The target was an acylphosphatase from Chlorobium sp.: MTKRVRLHVSGLVQGVGFRKLIERVACGHSLDGWVRNQPDGRVEIEAQVPAKDVEELLKKAGCGSSMSQVTEIKITDLLPDEKQKGLTIRF

The starting binder was a 123-residue nanobody: QVQLVESGGGLVQAGGSLRLSCAASGSIFSIIGMGWYRQAPGKERELVAAIYSDGSTDYADSVKGRFTISRDNAKNTVYLQMNSLKPEDTAVYYCNFKQFDRSYGSLRVYNYWGKGTPVTVSS

Computed backbone of the complex, before any changes:
């Protein structure tokens, strides 16, 4: 079963390799979607993954990259999109 | 509150080994990751090794093949076995625990840091 979620990640998360971390996680978990920096300092992620992998995505995002410090992740459930493939960095 | 106690640092000759330990106590409910960072004088803190709740690990390139991270979940303890030590490994080593506190529609991430344990590798 596939889930699609929107995540807003708060903390020290821009300019610290966080989007690259999300790319690595995407390669390991059949994650489709995109990731981008937001003007307010957060990182926005849209992710479509197998439902069994959602918790591991959240845990790895919460741990962050070596230079990041994540403080909060807001989670919004979205309807799955069968046409979404792979993960991209958006600007 | 979570308290972290590091041990196992010290002075060692190049080529030698040390084993660092870090035990967590207090309000522990949902650990998502444990790790070791280091900071040499005048340098930025860097990740050395991390171990995640699914058992996967990450290592800095400079320590791959020489260092091994492991954990004992029953004791809330993370270990770093450091072999084939080099003078460039000289630093203060900090343990780090991360845990979630889930609320409706969001997750709070708590970061805990040890006070650090010095490691000196002499040539």
């Amino acid at each position: 079963m596939t889930k699609r979620v929107r995540l807003h990640v708060s903390g020290l998360v821009q300019g610290v390799g966080f989007r690259k971390l999300i790319e690595r996680v995407a390669c390991g978990h059949s994650l489709d979607g995109w990731v981008r920096n937001q003007p307010d300092g957060r990182v926005e992620i849209e992710a479509q993954v197998p439902a069994k992998d959602v918790e591991e995505l959240l845990k790895k995002a919460g741990c962050g990259s070596s230079m990041s410090q994540v403080t909060e992740i807001k989670i919004t459930d979205l309807l799955p999109d069968e046409k979404q493939k792979g993960l991209t960095i958006r600007f | 509150q979570v308290q972290l106690v590091e041990s196992g640092g010290g002075l060692v000759q190049a080529g030698g080994s040390l084993r660092l330990s870090c035990a967590a106590s207090g309000s522990i409910f949902s650990i998502i990751g444990m790790g070791w960072y280091r900071q040499a004088p005048g340098k930025e803190r860097e990740l050395v090794a991390a171990i995640y709740s699914d058992g996967s690990t990450d290592y800095a390139d400079s320590v791959k093949g020489r260092f091994t991270i492991s954990r004992d979940n029953a004791k809330n303890t993370v270990y770093l076995q450091m072999n084939s030590l080099k003078p460039e490994d000289t630093a203060v080593y900090y343990c780090n625990f991360k845990q979630f506190d889930r609320s409706y529609g969001s997750l709070r991430v708590y970061n805990y840091w040890g006070k650090g344990t010095p490691v000196t590798v002499s040539s």

The site spanned a target helix (E55 to C63), a loop (S66 to Q69) and a strand (V70 to I75). Nanobody CDR3 ran along the strand, while CDR1 and CDR2 met the helix. Numbering is sequential along each chain, not by an antibody scheme. All structures and outcomes were computed, and none was tested experimentally.

## Design 1: T57I

T57I, in CDR2, was predicted to be deleterious. The threonine had no consistent target contact, and the mutant could not be placed reliably, so contacts did not explain the loss.

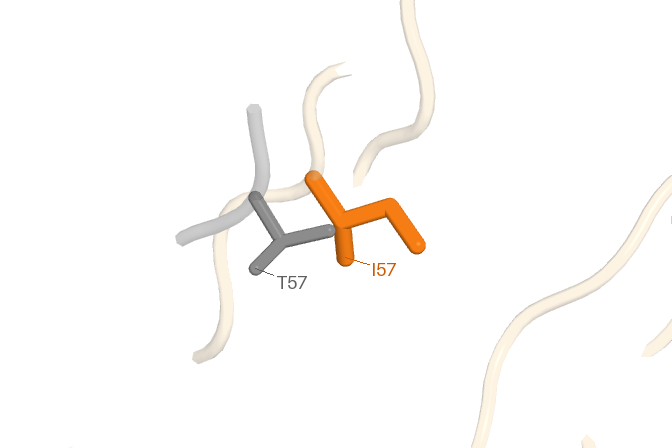
T57I, with no target residue near enough to draw; close-ups show old side chains in gray, new in orange and target residues in blue. The close-ups each come from a single predicted structure, whose polar contacts are dashed; the text counts only contacts that most of the models share.

## Design 2: L107Q

L107Q, in CDR3, scored far below the working design. The leucine had rested against target L58 and I75, its backbone hydrogen-bonded to I73. No dependable binding mode emerged with glutamine, whose polar amide probably suited this hydrophobic patch poorly.

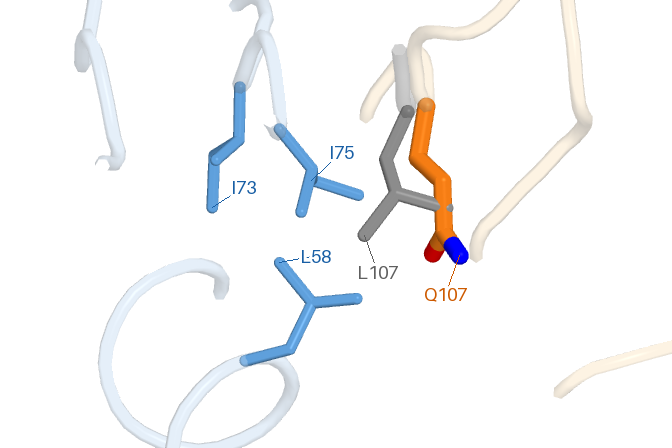
L107Q with target L58, I73 and I75.

## Design 3: D54L

With D54L, in CDR2, predicted binding was much weaker. The aspartate had formed a salt bridge with target K60 while lying near the like-charged E56. Leucine removed both attraction and repulsion, but its complex was too uncertain to reveal the cause.

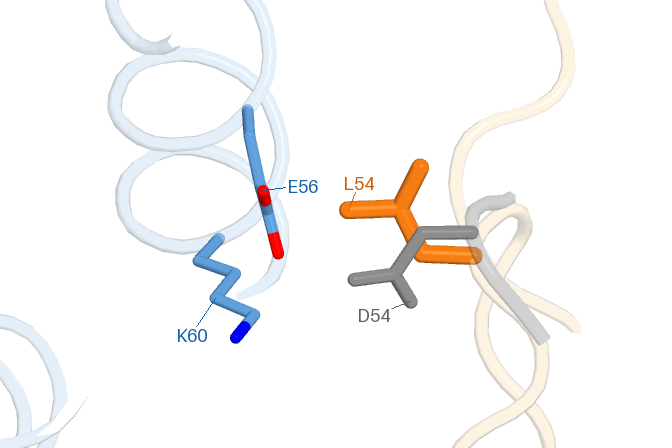
D54L with target E56 and K60.

## Design 4: I32D/R102H

The modelled interface deteriorated with I32D/R102H. In CDR1, I32 had covered target K59, G62 and C63, whereas aspartate only grazed C63. In CDR3, histidine gave up the salt bridge from R102 to target E55. Either loss could have outweighed new contacts along the strand.

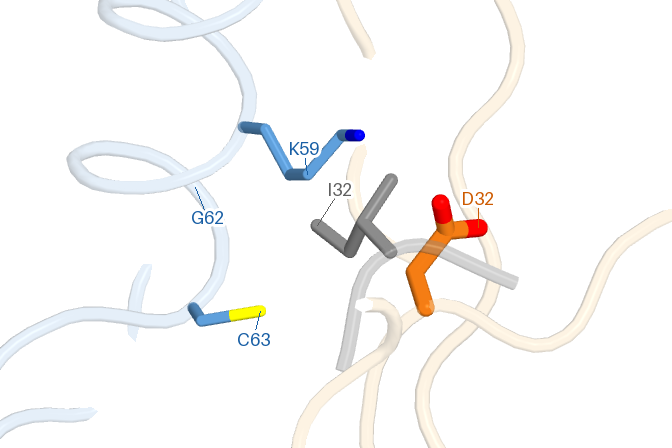
I32D with target K59, G62 and C63.

## Design 5: S106D

S106D, in CDR3, was predicted to be strongly deleterious. Serine had lain against target E72 and K74. The mutant's placement was unreliable, but repulsion from E72 may have outweighed any attraction to K74.

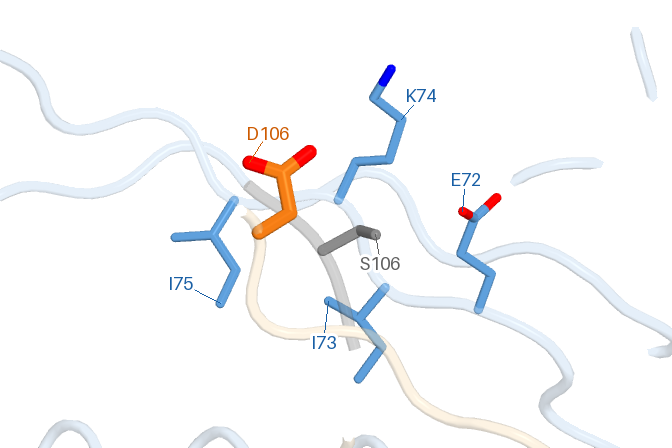
S106D with target E72, I73, K74 and I75.

## Design 6: R108G

R108G scored far below the working design. This CDR3 arginine had only brushed target T71 and E72, yet glycine left no convincing complex. It may have loosened the strand-pairing backbone or removed a useful charge near E72.

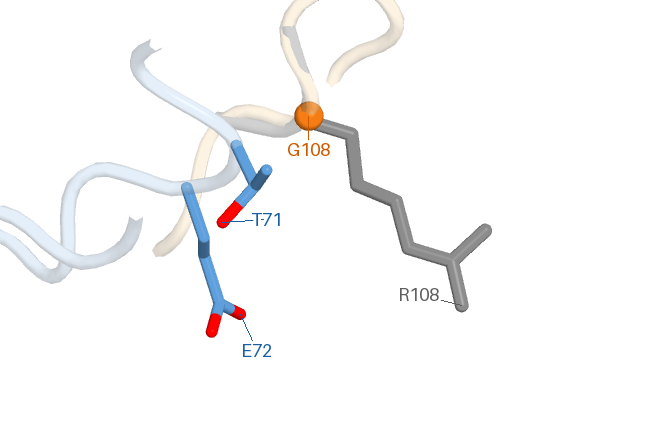
R108G with target T71 and E72.

## Design 7: L107F

L107F was predicted to be beneficial and was carried into the working design. Phenylalanine kept the contact with target L58 and the backbone bond to I73, and traded I75 for packing against K59 and I73. The larger nonpolar ring probably filled the space between helix and strand better. Binder R108 gained a salt bridge to target E72, while binder F100 withdrew from target L58 and G62.

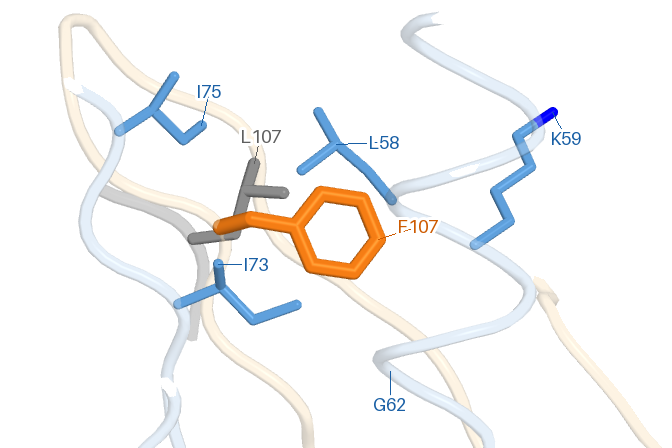
L107F with target L58, K59, G62, I73 and I75.

## Design 8: G105L/V109T

Predicted binding was weaker with G105L/V109T, both in CDR3. Position 105 kept its backbone hydrogen bond to target I75. Valine had nestled against target G62, V70 and T71; threonine held on to T71 and hydrogen-bonded to the G62 backbone, but lost V70. Polarity there may have been costly.

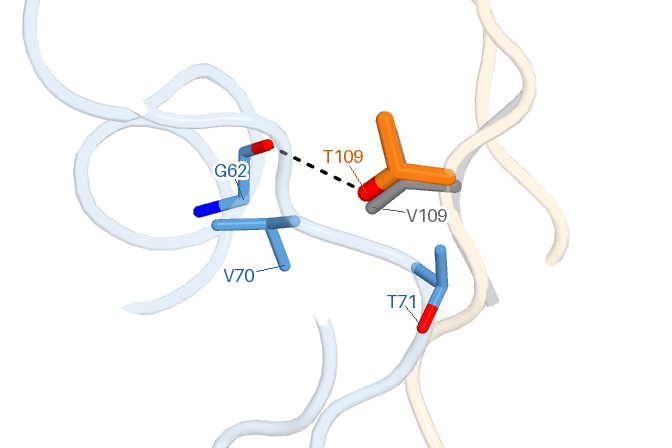
V109T with target G62, V70 and T71.

## Design 9: F107W/N111S

F107W/N111S, both in CDR3, scored far below the working design and gave no trustworthy complex. Phenylalanine had fitted among target L58, K59 and I73, while asparagine only skimmed Q69 and V70. Tryptophan may have been too bulky, though neither mutation was tried alone.

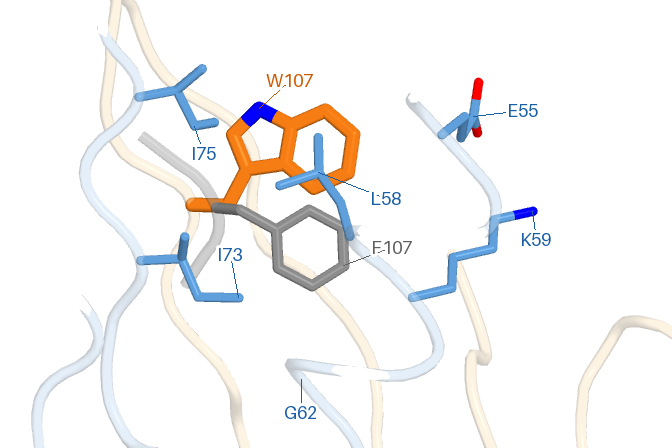
F107W with target E55, L58, K59, G62, I73 and I75.

## Design 10: I32Y/V109I

With I32Y/V109I, the modelled interface deteriorated sharply. Tyrosine reached target K59 and C63 but not G62, while isoleucine reproduced the valine's contacts. Binder D54 and F107 lost contacts with target K60 and K59, respectively. Either larger side chain might have nudged the helix away.

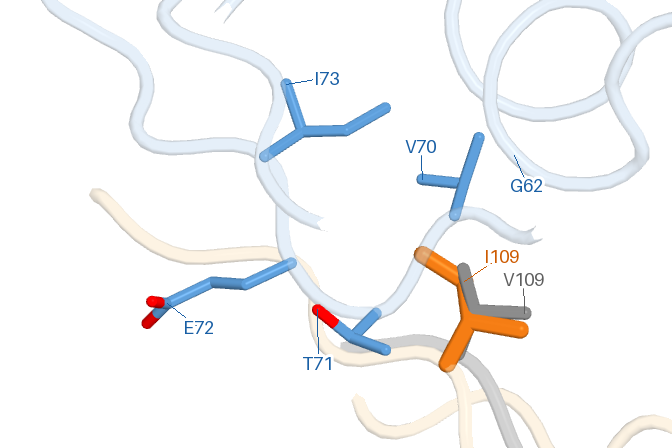
V109I with target G62, V70, T71, E72 and I73.

## Design 11: R102K/G105L

R102K/G105L was predicted to be strongly deleterious. Lysine still touched target L58 but, despite its positive charge, lost the salt bridge to E55, perhaps lacking arginine's reach. L105 retained the backbone bond to target I75.

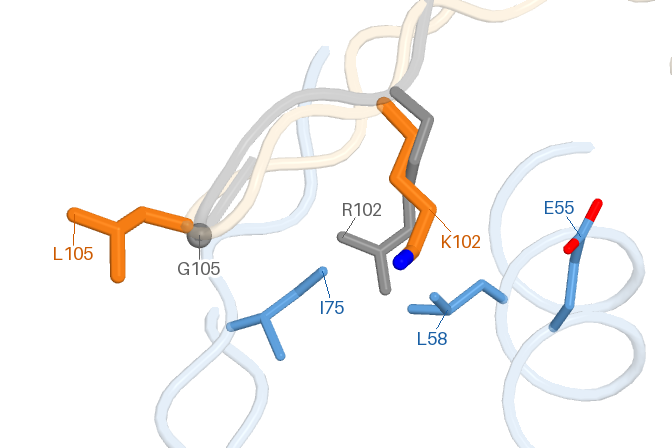
R102K/G105L with target E55, L58 and I75.

## Design 12: G105L

G105L alone was predicted to be neutral and was not kept. Its backbone bond to target I75 persisted, although binder S106 lost a hydrogen bond to target E72. This pointed to V109T and R102K as the likely liabilities in designs 8 and 11.

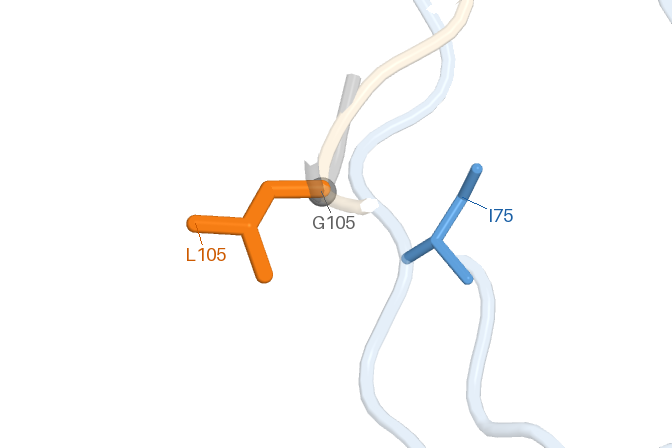
G105L with target I75.

## Design 13: I32E/G105E

Predicted binding was much weaker with I32E/G105E. Glutamate 32 only grazed target K59 and C63, where isoleucine had sat snugly, and E105 kept the backbone bond to target I75. The salt bridge from binder D54 to target K60 disappeared. As in design 4, an acid seemed a poor replacement for I32, though E105 could also have contributed.

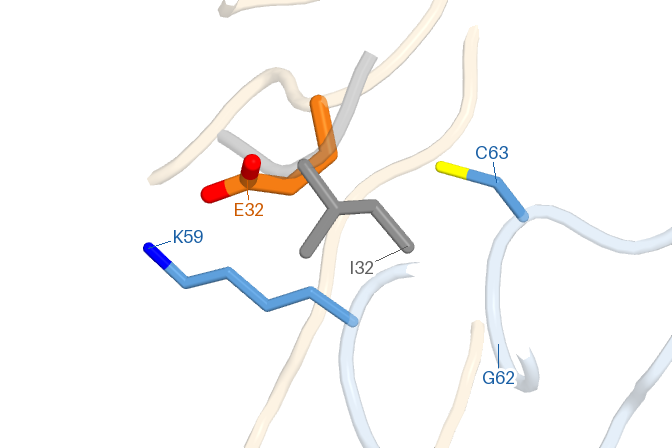
I32E with target K59, G62 and C63.

## Design 14: G105T

G105T scored about level with the working design and was set aside. The bond to target I75 survived again, as expected for a main-chain interaction. Binder I32 lost target K59 and binder D54 lost K60, suggesting that those contacts were dispensable.

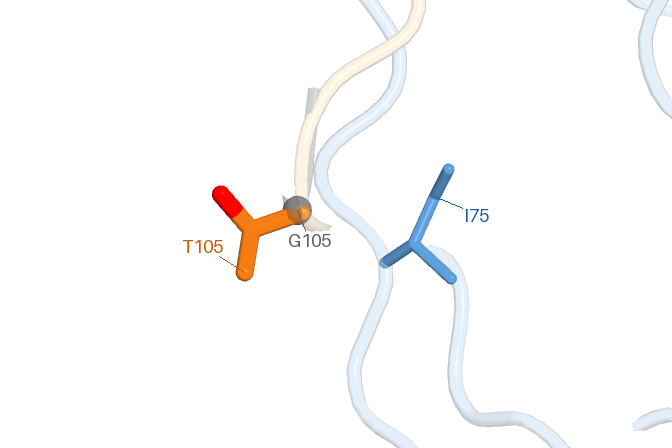
G105T with target I75.

## Design 15: G33M/S106Y

The modelled interface improved with G33M/S106Y, and both mutations entered the working design. In CDR1, methionine touched target C63 as lightly as glycine had. Tyrosine replaced the serine's hydrogen bond to target E72 with packing against E72 and K74, plausibly laying its ring over their aliphatic stems. Neither mutation was isolated, so the credit remained uncertain. The salt bridge from binder D54 to target K60 was again absent.

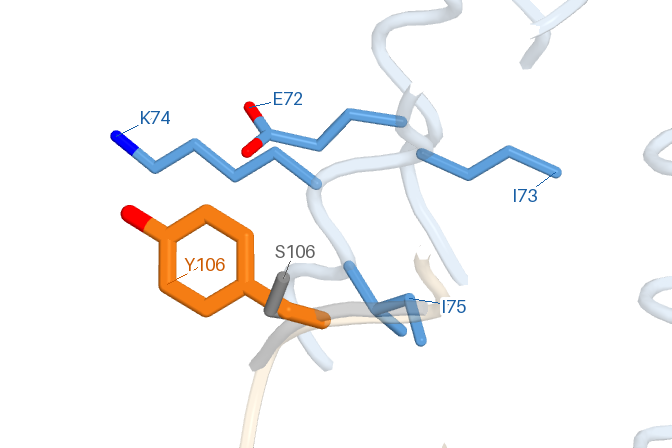
S106Y with target E72, I73, K74 and I75.

## Design 16: F100T

F100T, in CDR3, scored above the working design and was kept. Phenylalanine had by then touched only target K59, and threonine made no lasting contact. Binder framework Y37 gained a hydrogen bond to the target S66 backbone, and binder N111 settled against target Q69, although binder R102 and R108 lost some packing. The gain was probably indirect, with the smaller residue letting the loop reseat.

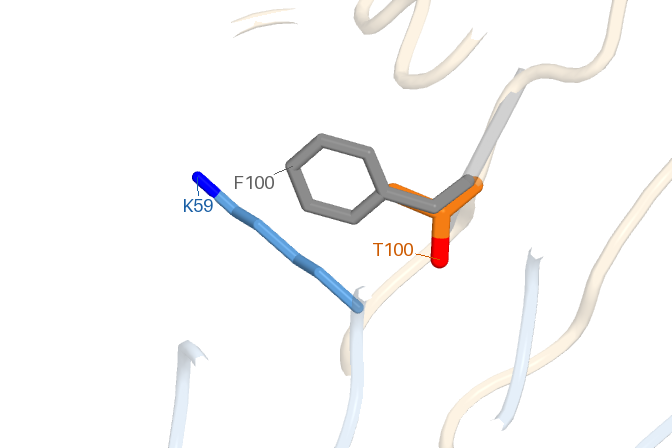
F100T with target K59.

## The final design

The best design carried G33M/F100T/S106Y/L107F and scored far above the start, with a confidently predicted interface: QVQLVESGGGLVQAGGSLRLSCAASGSIFSIIMMGWYRQAPGKERELVAAIYSDGSTDYADSVKGRFTISRDNAKNTVYLQMNSLKPEDTAVYYCNFKQTDRSYGYFRVYNYWGKGTPVTVSS

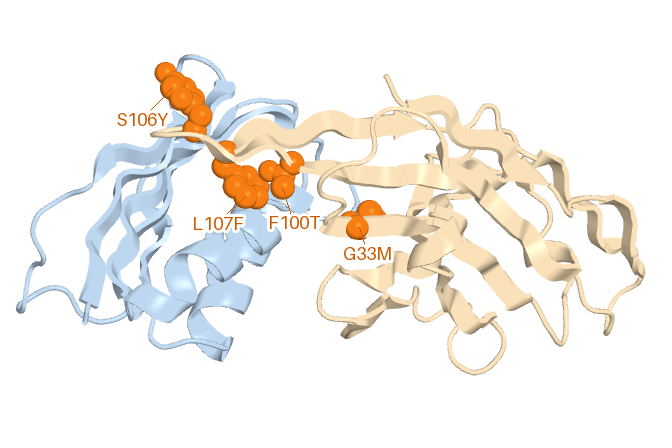
The final complex, with the target in pale blue, the binder in pale orange and the mutated side chains as orange spheres.

## What this target wants

The predictions favored a CDR3 paired with the target strand through backbone bonds from binder 105, 107 and 109 to target I75, I73 and T71. Position 105 tolerated glycine, leucine or threonine. At 107, phenylalanine beat leucine against target L58, K59 and I73, while glutamine fared badly, as did tryptophan in a double mutant. Valine suited 109 beside target G62 and V70; designs with threonine or isoleucine there scored lower.

Arginine was favored at binder 102 and 108, facing target E55 and E72. The best design had tyrosine at 106, where aspartate was strongly disfavored, and a small residue at 100. Around target C63, the predictions favored keeping binder I32, alongside Y52 and K98, since every double mutant with an acid or tyrosine at 32 scored lower. They also argued against leucine at binder 54 and isoleucine at 57, for reasons the final contacts did not explain.